Target, a remorin C-terminal domain-containing protein from Paniceae: MMERFLEIRTKQAEDEAKQLARENEAREKESRKKEARDKEAAKGDEFSIKRCISVINTMEVTKQEKTKAYAIFTKSKENRETFICASEQDQESALIWIRNEMA

Starting binder, a nanobody (VHH): QVQLVETGGGLVQTGGSLRLSCKASGRTGRILVSGWFRQAPGKERDFVAKIIVRLGTTTYADSVKGRFTISRDNASNMVYLLMNNLKPEDTAVYYCAAALWYRPDNTEVSDYDYWGQGTQVTVSS

Predicted starting complex, target first:
Amino acid sequence: MMERFLEIRTKQAEDEAKQLARENEAREKESRKKEARDKEAAKGDEFSIKRCISVINTMEVTKQEKTKAYAIFTKSKENRETFICASEQDQESALIWIRNEMA
Amino acid sequence: QVQLVETGGGLVQTGGSLRLSCKASGRTGRILVSGWFRQAPGKERDFVAKIIVRLGTTTYADSVKGRFTISRDNASNMVYLLMNNLKPEDTAVYYCAAALWYRPDNTEVSDYDYWGQGTQVTVSS
């Protein structure tokens, strides 16, 4: 009688441990999926036309220059990458570069 | 990717002055707008002042206009809030904030992407 009671409690503890392990594994898998989605979304926004417009709107440029810049940003991703990367390093160089592209 | 650290909080008498500092580190070239917010006990975090990093354009909440001045040193990535003629109602935790996105009204908490941990300002009578 006592041995069977201890066996039942031991199996209950093992079952609970397995359930906790599955729950932890599912939680970790969901966390990794969320992290992957967040990184992919961040990549999509980094060189977007919207990002480029937000950045140039904080610079000393005329409305005519902004309109020309919009065309440059829509023309290619390489233009957006150059502008964003330059603006993070040296905003004056980014302005010089984009003004040259307007010419 | 951006860390913000406030300093300069403390205890000051009514009518006194205090200057808060905020040091930005990390990938700071992405910051377009710097701001200050404050939160009094039991209240929401409220807008105080902002500055557009490259243009230098400033905006203030009505309650601090004429008494507070926001400024920025781009070379050092420092943002300052000079607070003059302090009143007991200015008592709050002051937070430095940074926005990666320019919006027409960057005055809402949700407009800012990075936050400091805050510095206490207490104005005694």

The site is mostly helical, spanning target D45 to T58 and S87 to Q91, with M59 and E60 in a loop. The binder meets it with all three CDR loops. Numbering is sequential along each chain, without an antibody scheme. Every structure and outcome here is a model's prediction, not a measurement. Each variant makes its swaps in the template, the best design so far.

## Variant 1: L100N and Y102L

The L100N, Y102L variant is predicted to bind far worse than the template. In the template's CDR3, the backbones of L100 and Y102 hydrogen-bond to target R51 and S54, and Y102 rests against target N57 and T58. The variant has no reliable pose, and neither swap can be singled out.

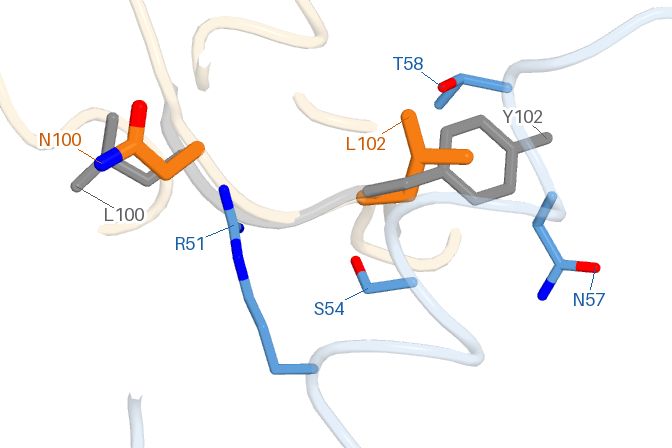
L100N and Y102L overlaid on the earlier pose, with old side chains gray, new ones orange, and target R51, S54, N57 and T58 blue. In every panel, a dashed line is a polar contact in that particular model; the discussion ignores those that don't recur across predictions.

## Variant 2: W101Y

With W101Y, modelled binding is much like the template's. The smaller CDR3 ring stays against target K50 and R51 but leaves D45 and S54, while binder R54 gains a hydrogen bond to target T58. Either aromatic seems adequate here, and the template stays.

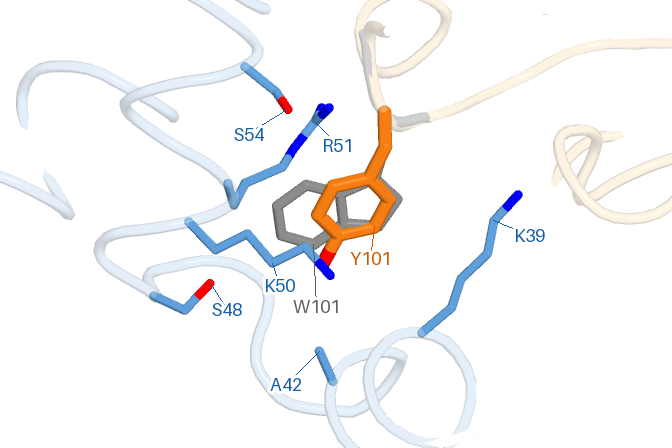
W101Y near target K50, R51 and S54, with the old binder overlaid on the new pose.

## Variant 3: R30H and L32N

All told, R30H with L32N is expected to bind far more weakly. In CDR1, R30 lies against target E88 and bonds to R51 through its backbone, while L32 covers target S54, V55 and T58. No dependable pose emerges. Losing leucine's hydrophobic cover could explain this, but so could losing the arginine.

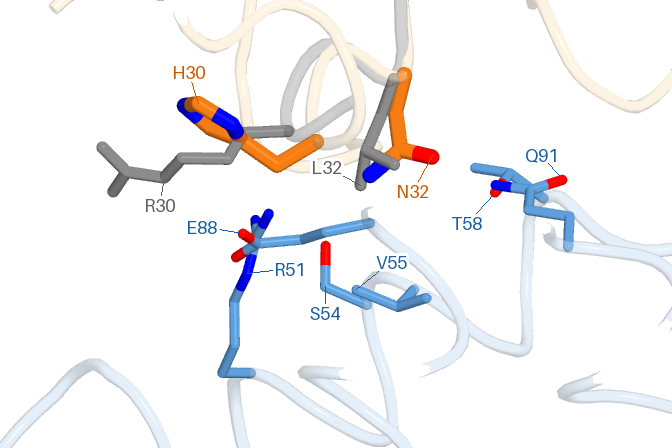
R30H and L32N overlaid on the earlier pose, near target R51, V55, T58 and E88.

## Variant 4: Y102L

For Y102L alone, the prediction is enhanced binding, and this becomes the template. Leucine keeps tyrosine's contacts with target S54, N57 and T58, and binder R54 gains a hydrogen bond to target T58. A less bulky side chain may fit the helix better. This also points to L100N as the likely problem in variant 1.

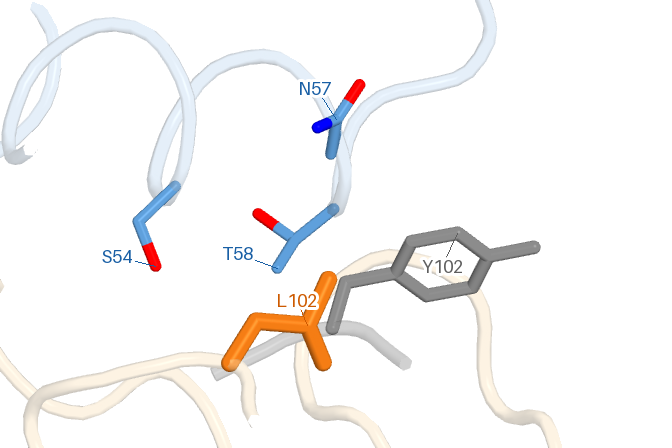
Y102L beside target S54, N57 and T58.

## Variant 5: R103Y

The computed effect of R103Y is roughly nil. The swap removes a CDR3 positive charge near the like-charged target K50, but tyrosine only grazes target K39 and K43. Relieving that repulsion is apparently not enough, so R103 stays.

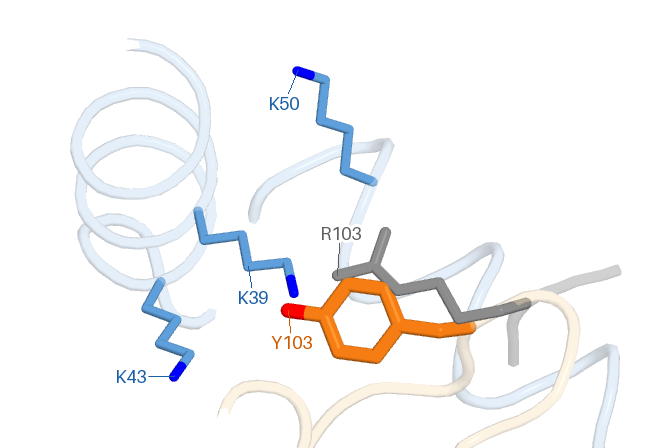
R103Y with target K39, K43 and K50.

## Variant 6: L55N

Should the binder carry L55N, its predicted affinity falls steeply. L55, in CDR2, lies across target T58, M59 and E60, and asparagine leaves the model unable to place the binder reliably. The two side chains are similar in size, so hydrophobic character is probably what matters.

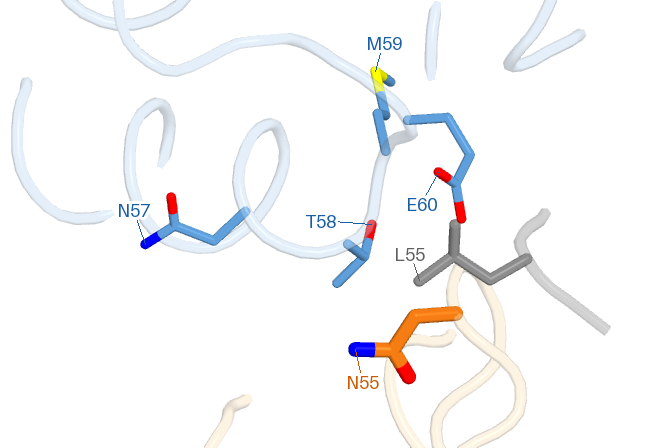
L55N beside target T58, M59 and E60.

## Variant 7: G29I and L102F

The G29I, L102F variant is predicted to be far worse. G29, in CDR1, only brushes target E88, while L102 sits against target N57 and T58. No trustworthy pose remains. Since the similar tyrosine fits at 102, suspicion falls on crowding or backbone strain at 29, though that swap is never tested alone.

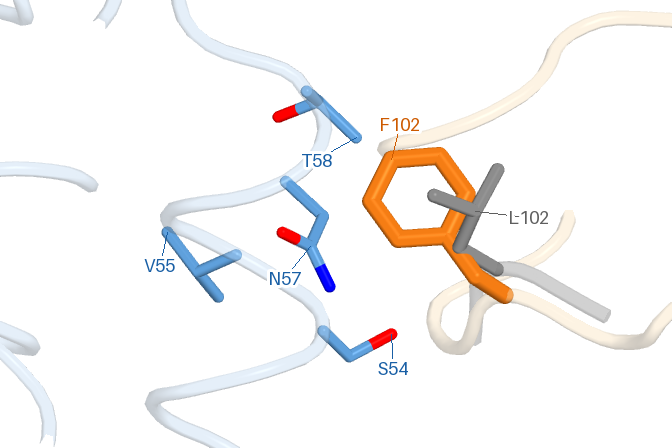
L102F overlaid on the earlier pose, near target S54, N57 and T58.

## Variant 8: R27Y, R54Q and R103F

With R27Y, R54Q and R103F, the modelled binder holds more loosely. The pose shifts, and CDR1 position 27 loses its salt bridges to target E46 and E88. In CDR2, Q54 touches target Q91 but lacks arginine's hydrogen bonds. F103 settles against target K39 and K43, and binder R30 pairs with target E88, apparently without making up the loss.

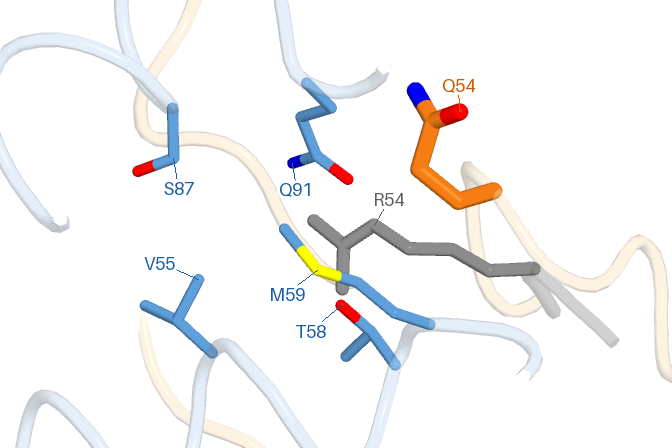
R54Q near target T58, M59, S87 and Q91.

## Variant 9: R27Y

All told, R27Y alone is expected to bind far more weakly, with no credible pose. Uncharged tyrosine cannot replace arginine's salt bridges to target E46 and E88, which likely anchor CDR1. The milder loss in variant 8 suggests that its other swaps partly compensate.

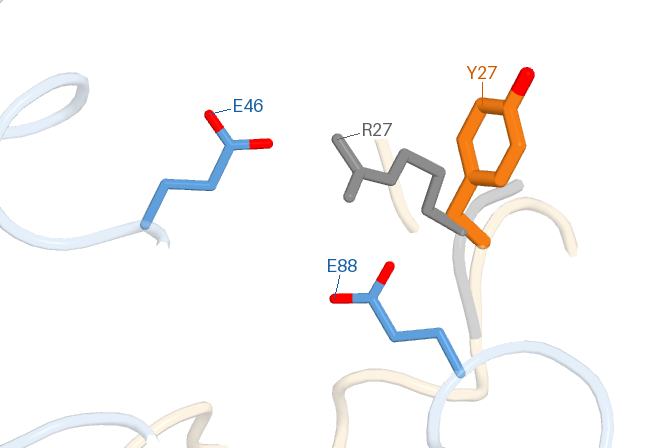
R27Y beside target E46 and E88.

## Variant 10: L32R and S110R

For L32R with S110R, the prediction is sharply reduced binding. The pose becomes uncertain. S110, in CDR3, has no lasting target contact to lose, whereas L32R puts a charge against target V55 and near R51. That makes L32R the likelier cause, though unproven.

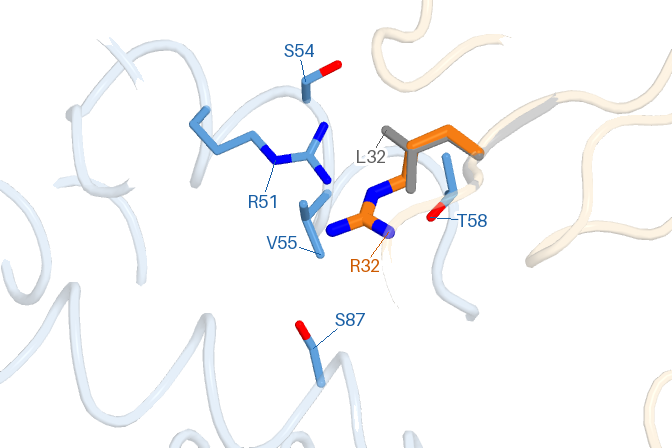
L32R overlaid on the earlier pose, near target R51, S54, V55 and T58.

## Variant 11: R30Y, L55W and D113F

The computed effect of R30Y, L55W and D113F is strongly unfavorable, and no clear pose emerges. Aromatic rings replace R30 beside target E88, L55 on target T58 to E60, and CDR3's D113, which has no stable target contact. Added bulk or lost charge could be responsible.

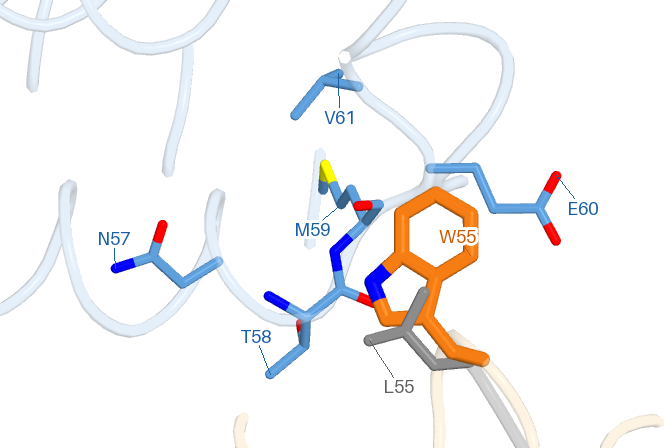
L55W overlaid on the earlier pose, near target T58, M59 and E60.

## Variant 12: L32I, W101Y and L102D

Should the binder carry L32I, W101Y and L102D, its predicted affinity drops heavily. The model finds no convincing pose. W101Y was tolerated earlier, which implicates the other swaps: isoleucine's branching may fit target V55 poorly, or aspartate's charge may be costly to bury against target N57 and T58.

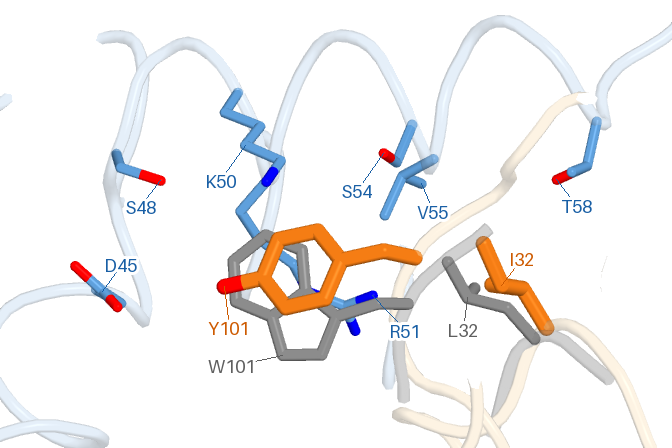
L32I and W101Y with target K50, R51, S54, V55 and T58.

## Variant 13: W101Y and R103E

The W101Y, R103E variant is predicted to bind better and becomes the template. E103 turns repulsion from target K50 into a salt bridge. Y101 stays against target K50 and R51 and hydrogen-bonds to the K43 backbone, though binder L55 slips off target M59 and E60. Charge reversal is a plausible cause, but R103E is never tested alone.

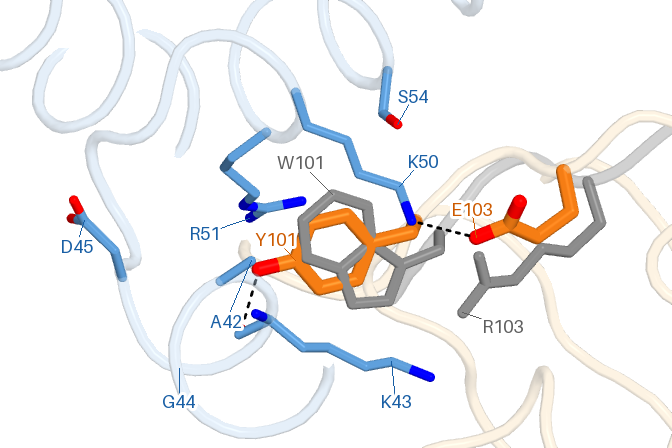
W101Y and R103E near target K43, K50 and R51.

## Variant 14: V33I, L102T and E103Y

With V33I, L102T and E103Y, modelled binding tightens, and all three carry forward. T102 keeps the backbone bond to target S54 and adds hydrogen bonds to S54 and N57, as suits a small hydroxyl side chain on a polar surface. Y103 trades the salt bridge for packing and a hydrogen bond with target K50, and also touches K39. CDR1 position 33 stays off the target. The credit cannot be divided.

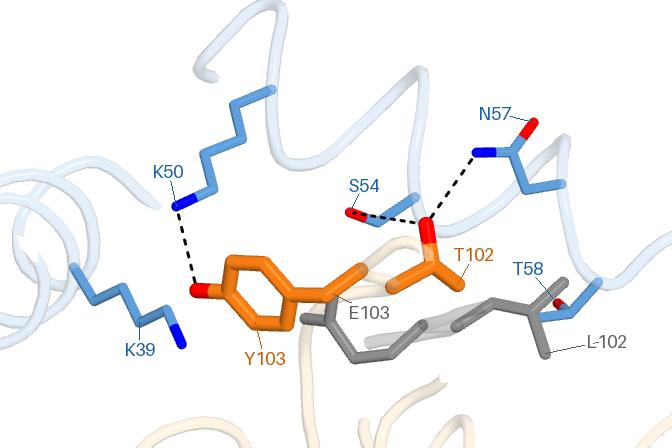
L102T and E103Y with target K39, K50, S54 and N57.

## Variant 15: Y101W

All told, the Y101W reversion is expected to bind more weakly, so tyrosine stays. Tryptophan keeps target K50 and R51 but loses K43 and S54, and binder Y103 loses its hold on target K50. The rings were interchangeable in variant 2, so the preference probably depends on the neighboring residues.

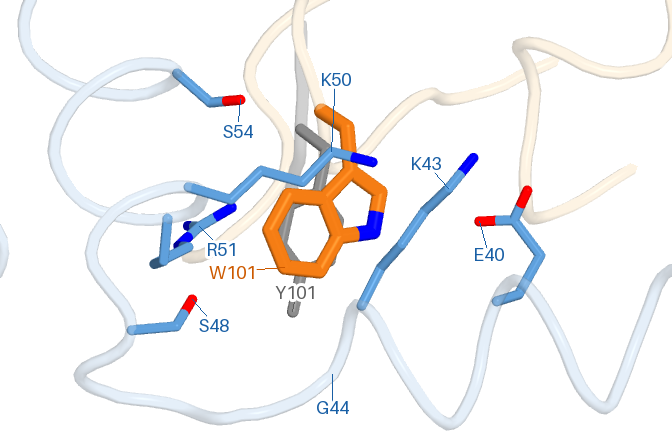
Y101W near target K43, K50, R51 and S54.

## Variant 16: R30K

For R30K, the prediction is little change, and R30 stays. Lysine, also long and positive, preserves the packing against target E88 and the backbone bond to R51. Binder T102 loses a hydrogen bond to target S54 at no evident cost.

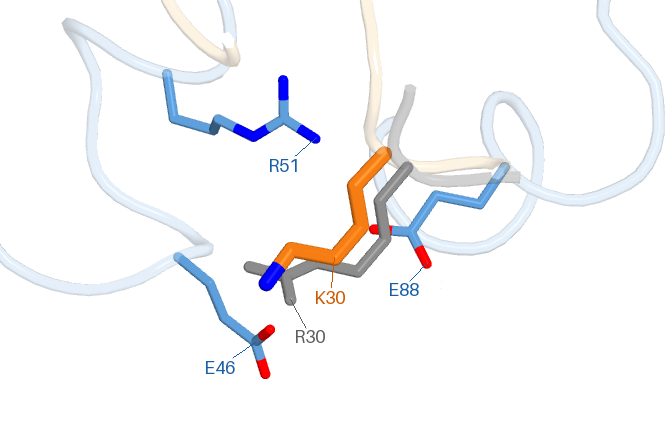
R30K with target E46, R51 and E88.

## Variant 17: R54N

The computed effect of R54N is favorable, and it is kept. Asparagine retains packing and a hydrogen bond with target Q91, amide to amide, but gives up arginine's contacts with target T58, M59 and S87. The contacts alone do not explain the gain.

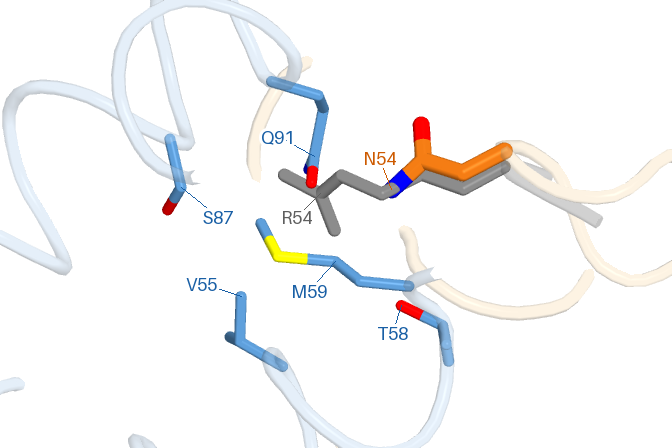
R54N near target T58, M59, S87 and Q91.

## What the target wants

Variant 17 is the best design overall: QVQLVETGGGLVQTGGSLRLSCKASGRTGRILISGWFRQAPGKERDFVAKIIVNLGTTTYADSVKGRFTISRDNASNMVYLLMNNLKPEDTAVYYCAAALYTYPDNTEVSDYDYWGQGTQVTVSS

It differs from the start by V33I, R54N, W101Y, Y102T and R103Y, and is predicted to bind far better, with a confidently modelled interface.

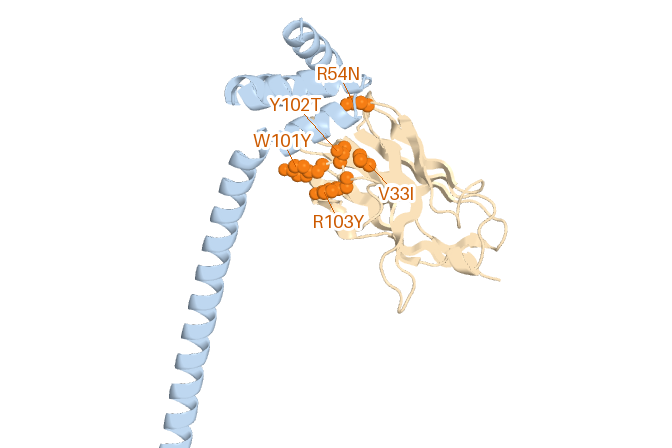
The final complex, target pale blue and binder pale orange, with side chains changed from the start as orange spheres.

In CDR1, the predictions favor R27 against target E46 and E88, and arginine or lysine at 30. Binder L32, I52 and L55 provide hydrophobic cover around target T58, while a short amide at binder 54 suits target Q91.

In CDR3, they favor keeping L100, whose backbone bonds to target R51, followed by tyrosine against target K50 and R51. Position 102 does well with leucine or, in the final combination, threonine bonding to target S54 and N57. Position 103 appears best when it engages target K50, through glutamate or tyrosine.

The clearest swaps to avoid are R27Y and L55N, each predicted to be very damaging alone. L100N is strongly implicated too. Replacing L32, adding bulk at 29, 30 or 55, and putting aspartate at 102 also look risky, though that evidence comes only from combined swaps.